User: What surface of the target does this minibinder cover? The target is CDGSH iron-sulfur domain-containing protein 1 from Trichinella.

Target sequence: MPTFMDIARDFFIFVVGTCTGYLISKSTELGSKKEQLVNLSIEKESAKIVHSVDIEDIGELKAYCRCWRSKSFPFCDGSHTDHNINTGDNVGPLIVKRSP

Starting binder: DEKIEKAMRIIRERYVSVPGEVNETPVIVYNLLEQGDKEAALKVIISNIKKQSKKTRITLIEIYKILQQ

Predicted structure:
């Protein structure tokens, strides 16, 4: 026969488990929304990010970021490699070079 | 400083003149060295060395040794 203390213990465990599961679900939901954004952290104070490059300033060859994870944005720093591993994506830089 | 210039010249000679197809790893290393970020360039070499063709791997090891003198 279950005692009152057995019932109270089981109820307490259920409540704690339910609350813990709810908090984990909310944390996961916030992470999912952030992953939908392309730009997670670069120049977020600006309403829109636009970079322009004069052709004369390219020299012979430049690699530009297309993953929005580079610490040297807009230049590629190889961050797309970790991005691809973490997400299963296939992103690489834009390479611009002077042609003969 | 002279070591950075030597490394950049090697990449320029071996990878800049390839029309239509460019191996991204030497290009990224070149641009990071141009920005003066030797440490980032070395990290890119280490992170990508196993995925490279034999020719590119040899070149990247050569560059790594030059930068570490």
């Amino acid at each position: 026969m279950p005692t009152f203390m057995d019932i109270a213990r089981d109820f307490f465990i259920f409540v704690v488990g339910t609350c813990t599961g709810y908090l984990i679900s909310k944390s996961t939901e916030l992470g999912s929304k952030k992953e939908q954004l392309v730009n997670l952290s670069i120049e977020k104070e600006s309403a829109k990010i636009v970079h322009s490059v004069d052709i004369e300033d390219i020299g012979e060859l430049k690699a530009y970021c297309r993953c929005w994870r580079s610490k040297s944005f807009p230049f590629c720093d190889g961050s797309h490699t970790d991005h691809n591993i973490n997400t299963g994506d296939n992103v690489g830089p834009l390479i611009v070079k002077r042609s003969p | 400083d002279e070591k950075i210039e030597k490394a950049m010249r090697i990449i320029r000679e071996r990878y800049v003149s390839v029309p239509g197809e460019v191996n991204e790893t030497p290009v990224i290393v070149y641009n990071l060295l141009e920005q003066g970020d030797k440490e980032a360039a070395l990290k890119v070499i280490i992170s990508n060395i196993k995925k490279q063709s034999k020719k590119t791997r040899i070149t990247l090891i050569e560059i790594y040794k030059i930068l570490q003198q």

Model: Mainly through its second helix, it covers the target's Glu60 to Ala63, the Cys76 to Gly78 loop, His80 and Pro93. Structures and outcomes here are computational, with each verdict coming from a prediction and none from an assay.

User: Each mutation is in the binder. Take arginine in place of Glu24, which hydrogen-bonds to target His80 and touches Pro93, and threonine in place of Ile28, which rests on the Cys76 loop.

Model: The variant ranks far lower than the start, with no reliable pose. Reversing the charge beside His80 or weakening the hydrophobic packing could be responsible.

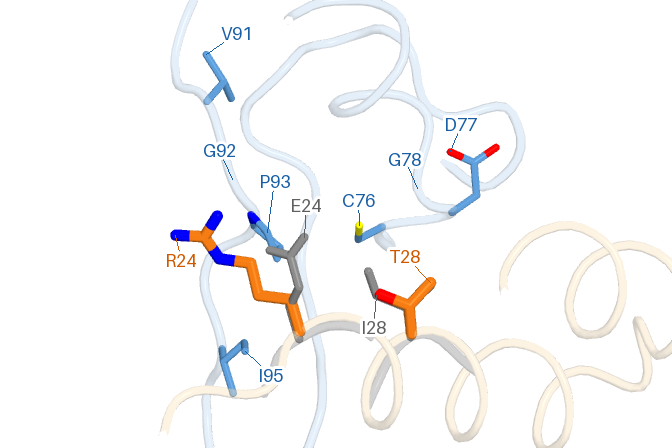
Arg24 and Thr28, overlaid on the earlier pose near target Cys76 and Pro93, with old side chains gray, new ones orange and target residues blue. The close-ups each come from a single predicted structure, whose polar contacts are dashed; only those that persist from model to model count as bonds in the text.

User: What about glutamine in place of Ile28, valine in place of Leu32 and aspartate in place of Glu34? The originals meet the target's Cys76 loop, Asp77 and Lys62, respectively.

Model: Predicted affinity is much lower, and the placement is uncertain. Glutamine puts a polar group on a packing surface, and the shorter aspartate may miss the Lys62 salt bridge.

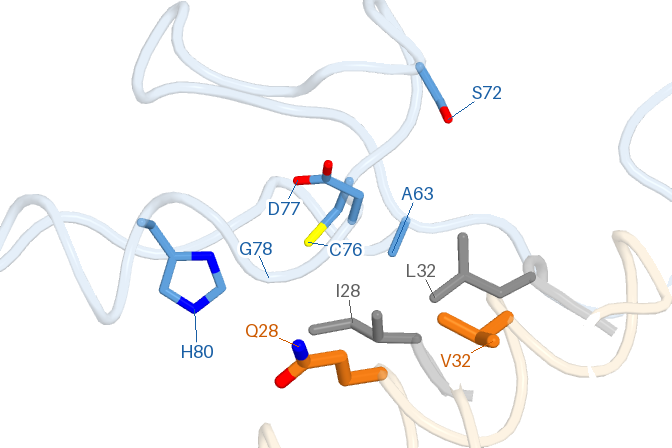
Gln28 and Val32 near target Cys76, Asp77 and Gly78.

User: Consider glutamine in place of Gly20, aspartate in place of Val27 and arginine in place of Lys51. Val27 packs against target Leu61, while Gly20 grazes Lys97 and Lys51 grazes Thr81.

Model: This is a poorer predicted binder, without a dependable pose. Burying a charge against leucine is a plausible cause.

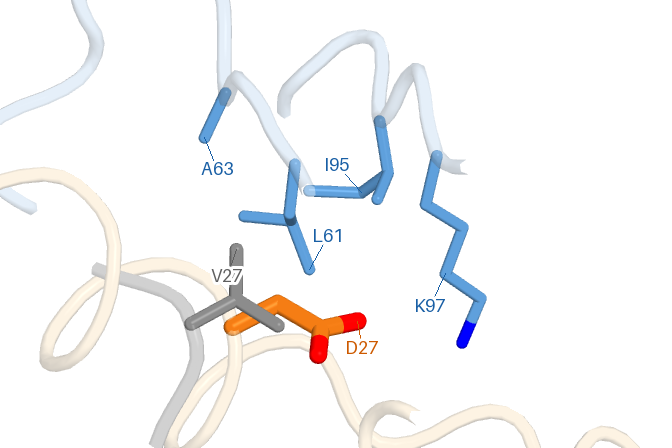
Asp27 near target Leu61 and Ile95.

User: And serine in place of Leu32, which touches target Asp77, with arginine in place of Ala40, which has no lasting contact?

Model: It ranks higher and replaces the start as the incumbent. Ser32 loses the contact, while Arg40 brushes target Ser72 and Asp77, whose charge may attract it. The pose shifts too: binder Tyr15 and Val27 gain packing, and Arg12 loses its salt bridge to target Glu60.

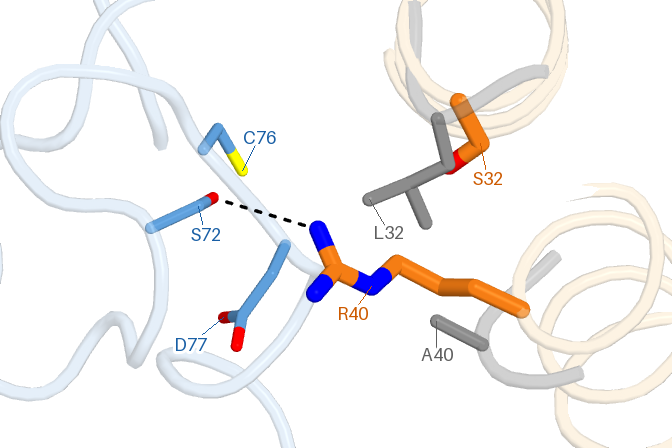
Ser32 and Arg40 near target Ser72 and Asp77.

User: Take lysine in place of both Ser17 and Ser47, neither steadily touching the target, and alanine in place of Val27, now against target Leu61, Lys62, Ala63 and Ile95.

Model: These mutations are expected to enhance affinity and are kept. Lys47 forms a salt bridge with target Asp82, Lys17 skims Pro100, and Ala27 still meets Leu61 and Ile95. Binder Tyr15 and Val18 gain backbone hydrogen bonds to target Lys97, perhaps because alanine allows a closer approach.

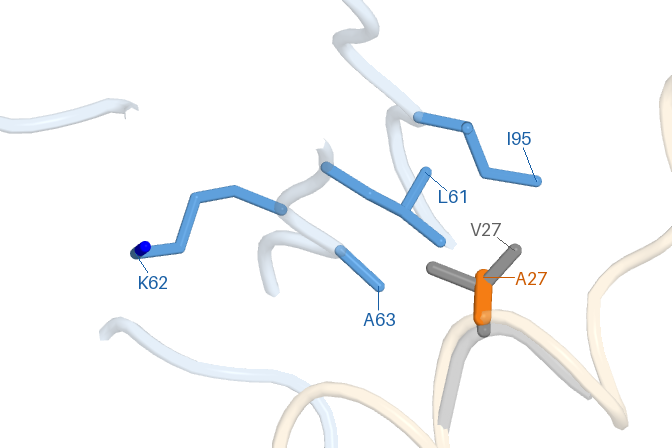
Ala27 near target Leu61 and Ile95.

User: What about phenylalanine in place of Ala27 and methionine in place of Ile28, which touches target Cys76 and Asp77?

Model: The variant is expected to be a far weaker binder, with no clear pose. The ring may crowd alanine's spot against Leu61 and Ile95.

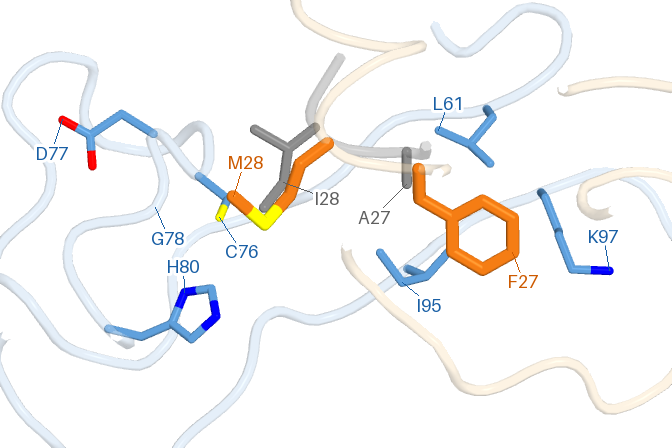
Phe27 and Met28 near target Leu61, Cys76 and Ile95.

User: Consider glutamine in place of Glu24, still bonded to His80, and leucine in place of Asn31, which hydrogen-bonds to the target backbone at Leu61 and Ala63.

Model: It ranks far below the incumbent and docks uncertainly. Leucine's side chain cannot make those bonds, and glutamine removes a charge that may suit His80.

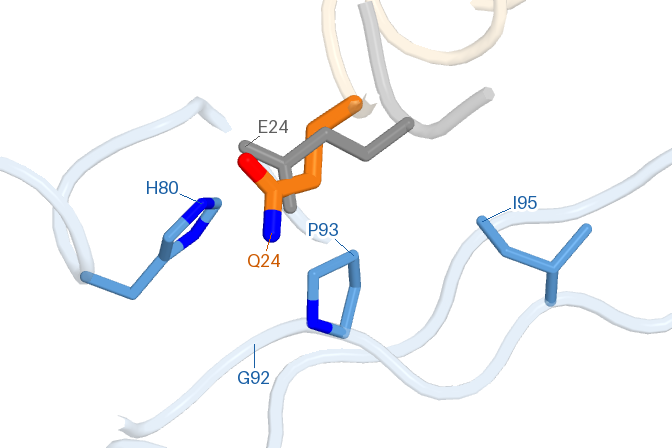
Gln24 near target His80 and Pro93.

User: And glutamine in place of Tyr15, with its backbone bond to Lys97, plus lysine in place of Glu34, the partner of Lys62?

Model: They are expected to reduce affinity sharply, and no convincing pose emerges. A lysine facing the target's Lys62 probably turns attraction into repulsion.

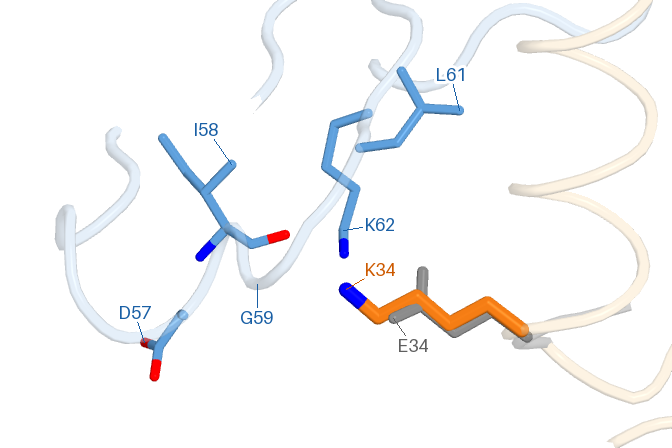
Lys34, overlaid on the earlier pose, near target Leu61 and Lys62.

User: How about lysine in place of both Tyr15 and Asn23, the latter just brushing target Ile95?

Model: That is a much poorer predicted binder, with no trustworthy pose. A backbone bond needs no particular side chain, so the contacts explain little. Added positive charge near Lys97 may hurt.

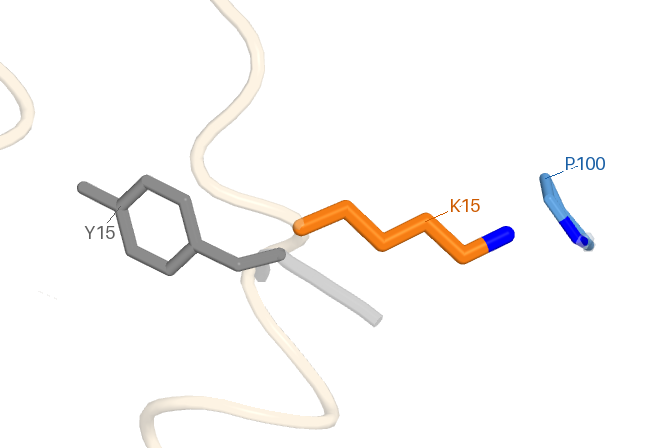
Lys15 near target Pro100.

User: Take histidine in place of Arg12, which lies against target Glu60, and tyrosine in place of Glu34, paired with Lys62.

Model: Predicted affinity is far lower, and the pose is unresolved. Both mutations remove a charge that complements the target, which may explain it.

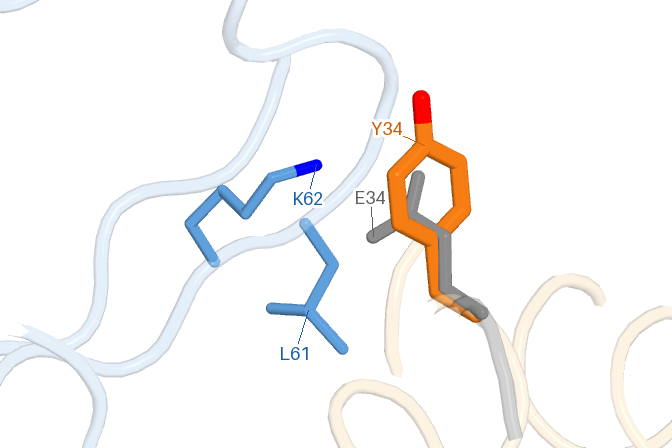
Tyr34 near target Leu61 and Lys62.

User: What about tyrosine in place of Ile11, which grazes target Leu61, and tryptophan in place of Ala27, against Leu61 and Ile95?

Model: The variant ranks much lower and finds no reliable placement. Tryptophan, like phenylalanine, probably needs more room than this site offers.

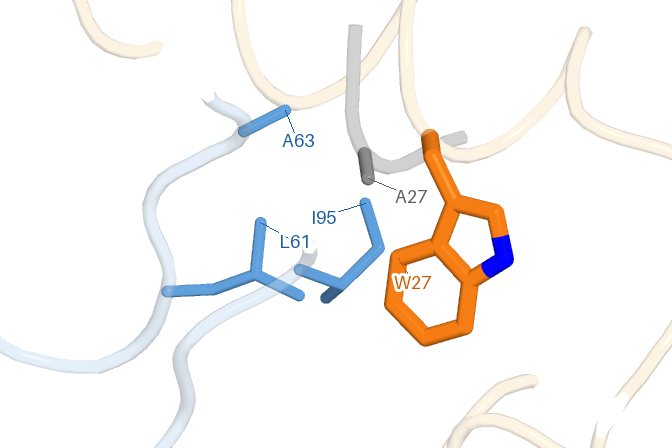
Trp27 near target Leu61, Ala63 and Ile95.

User: And isoleucine in place of Lys38 with serine in place of the binder's Thr59? Neither has a steady contact.

Model: Predicted affinity is essentially unchanged, so the incumbent stays. Both new residues remain off the interface, although binder Asn31 gains packing on target Ala63.

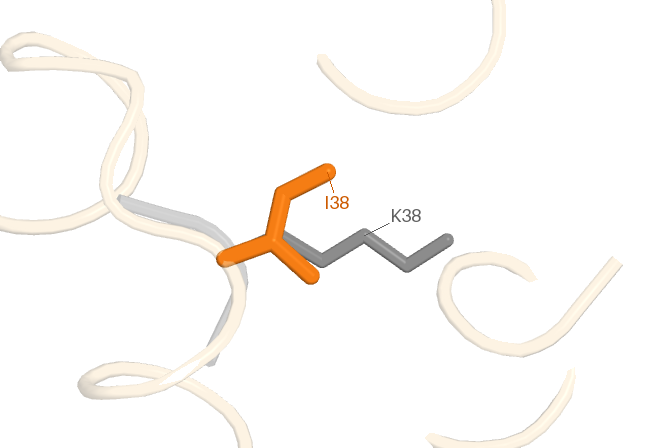
Ile38, with no target residue close enough to draw.

User: Consider isoleucine in place of Ala27 and leucine in place of Tyr30. Both originals touch target Leu61, and Ala27 also meets Ile95.

Model: A much weaker binder is expected. Ile27 keeps only Leu61, and Leu30 loses steady contact. Binder Arg12 leaves target Glu60, and the Tyr15 and Val18 bonds to Lys97 disappear, suggesting that bulk at position 27 pries the partners apart.

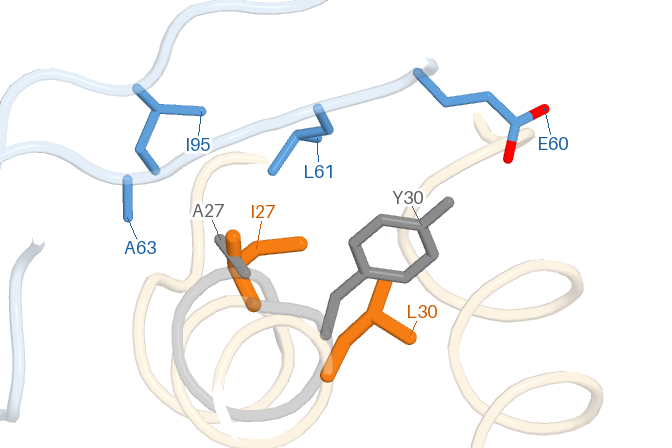
Ile27 and Leu30 near target Leu61 and Ile95.

User: How about histidine in place of Val22, serine in place of Glu24 and aspartate in place of Glu34? The originals graze Ile95, bond to His80 and pair with Lys62, respectively.

Model: This ranks far lower, with no credible pose. The shorter side chains at 24 and 34 may fall short of their target partners.

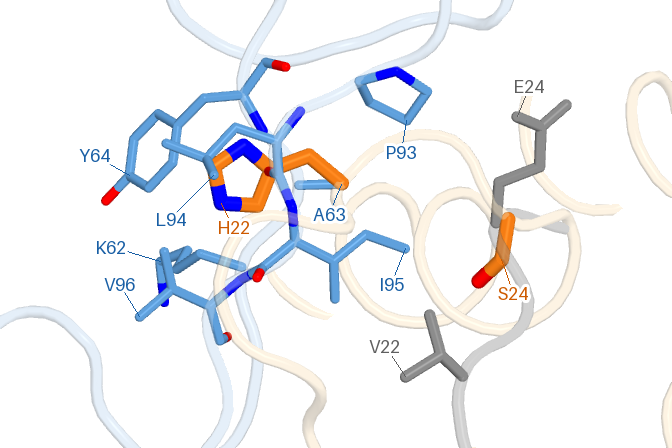
His22 and Ser24, overlaid on the earlier pose, near target Pro93 and Ile95.

User: Take glycine in place of Asp1 and asparagine in place of Asp37, both loop residues without lasting target contacts.

Model: The variant is a better predicted binder and becomes the incumbent. Two negative charges go, but neither new residue engages the target, so the contacts leave the gain unexplained.

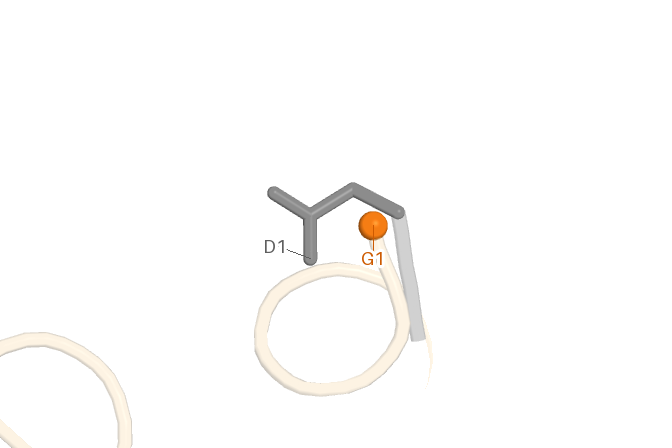
Gly1, with no target residue close enough to draw.

User: And proline in place of Asn23 with leucine in place of Ser32? Neither currently holds a contact.

Model: Predicted affinity is higher, and both carry forward. Leu32 regains target Asp77, and Pro23 brushes Ile95. Binder Gly20 takes over a backbone bond to target Lys97 from Glu21, while Val22 packs against Leu61 and Lys97. Proline may steady this loop. Leucine's share is unclear, since an earlier variant improved while losing it.

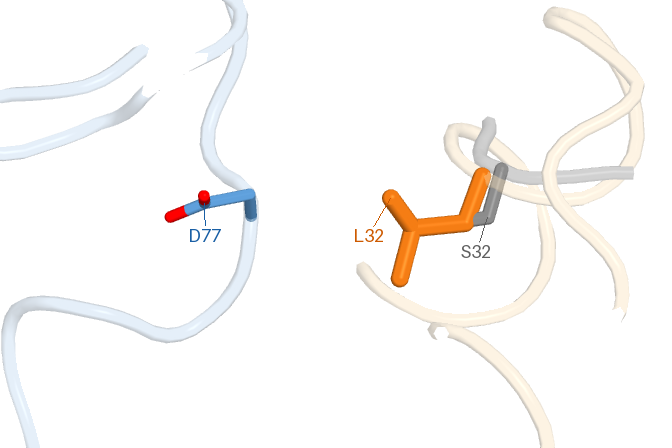
Leu32 beside target Asp77.

User: Consider arginine in place of Lys6, which makes no steady contact, valine in place of Ile28, on the Cys76 loop, and methionine in place of Tyr30, on Leu61.

Model: It ranks higher and is kept. Arg6 stays off the interface, Met30 retains target Leu61, and Val28 holds Cys76 and Asp77 but releases Gly78. Binder Asn31 gains a bond to the Cys76 backbone while leaving Lys62, Arg12 regains its Glu60 salt bridge, and Lys47 touches Thr81. Slimmer hydrophobic side chains may let the helix settle closer.

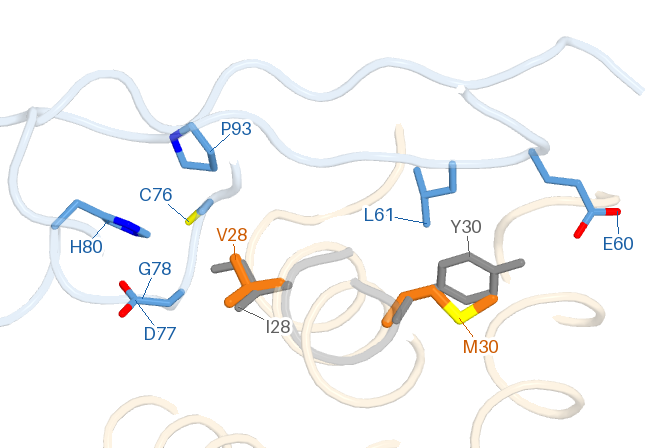
Val28 and Met30 near target Leu61, Cys76 and Asp77.

User: Which design is best overall?

Model: That one, which ranks far above the start and has a confidently predicted interface.

Final binder: GEKIERAMRIIRERYVKVPGEVPETPAVVMNLLEQGNKERALKVIIKNIKKQSKKTRITLIEIYKILQQ

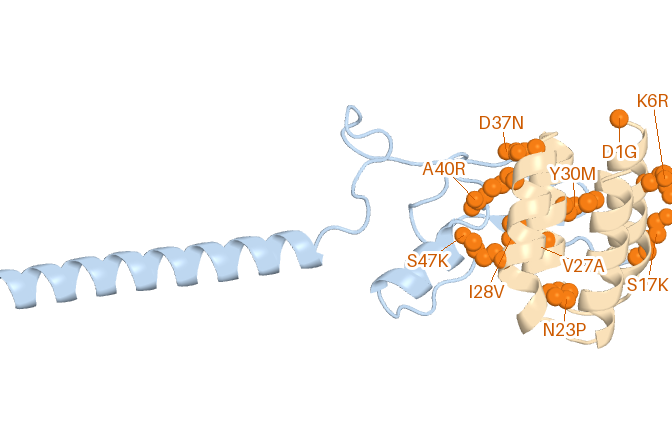
The final complex, with the target pale blue, the binder pale orange and side chains that differ from the start as orange spheres.

User: What does this target want from a binder?

Model: Every variant combines mutations, so individual roles are inferred. The predictions favor a second helix with a small residue at 27 against target Leu61 and Ile95, valine or isoleucine at 28 on the Cys76 loop, and methionine or tyrosine at 30 over Leu61. Its polar anchors are Glu24 for target His80, Asn31 for the backbone at Ala63 and Cys76, and Glu34 for Lys62.

Around that helix, they favor positive side chains near the target's acids: Arg12 at Glu60, Lys47 at Asp82 and Arg40, which bonds to the Asp77 backbone. The backbone at binder positions 15, 18 and 20 holds target Lys97. They disfavor bulk or charge at 27, polar residues at 28, replacing Tyr15 or Asn31, and shortening, neutralizing or reversing either anchoring glutamate.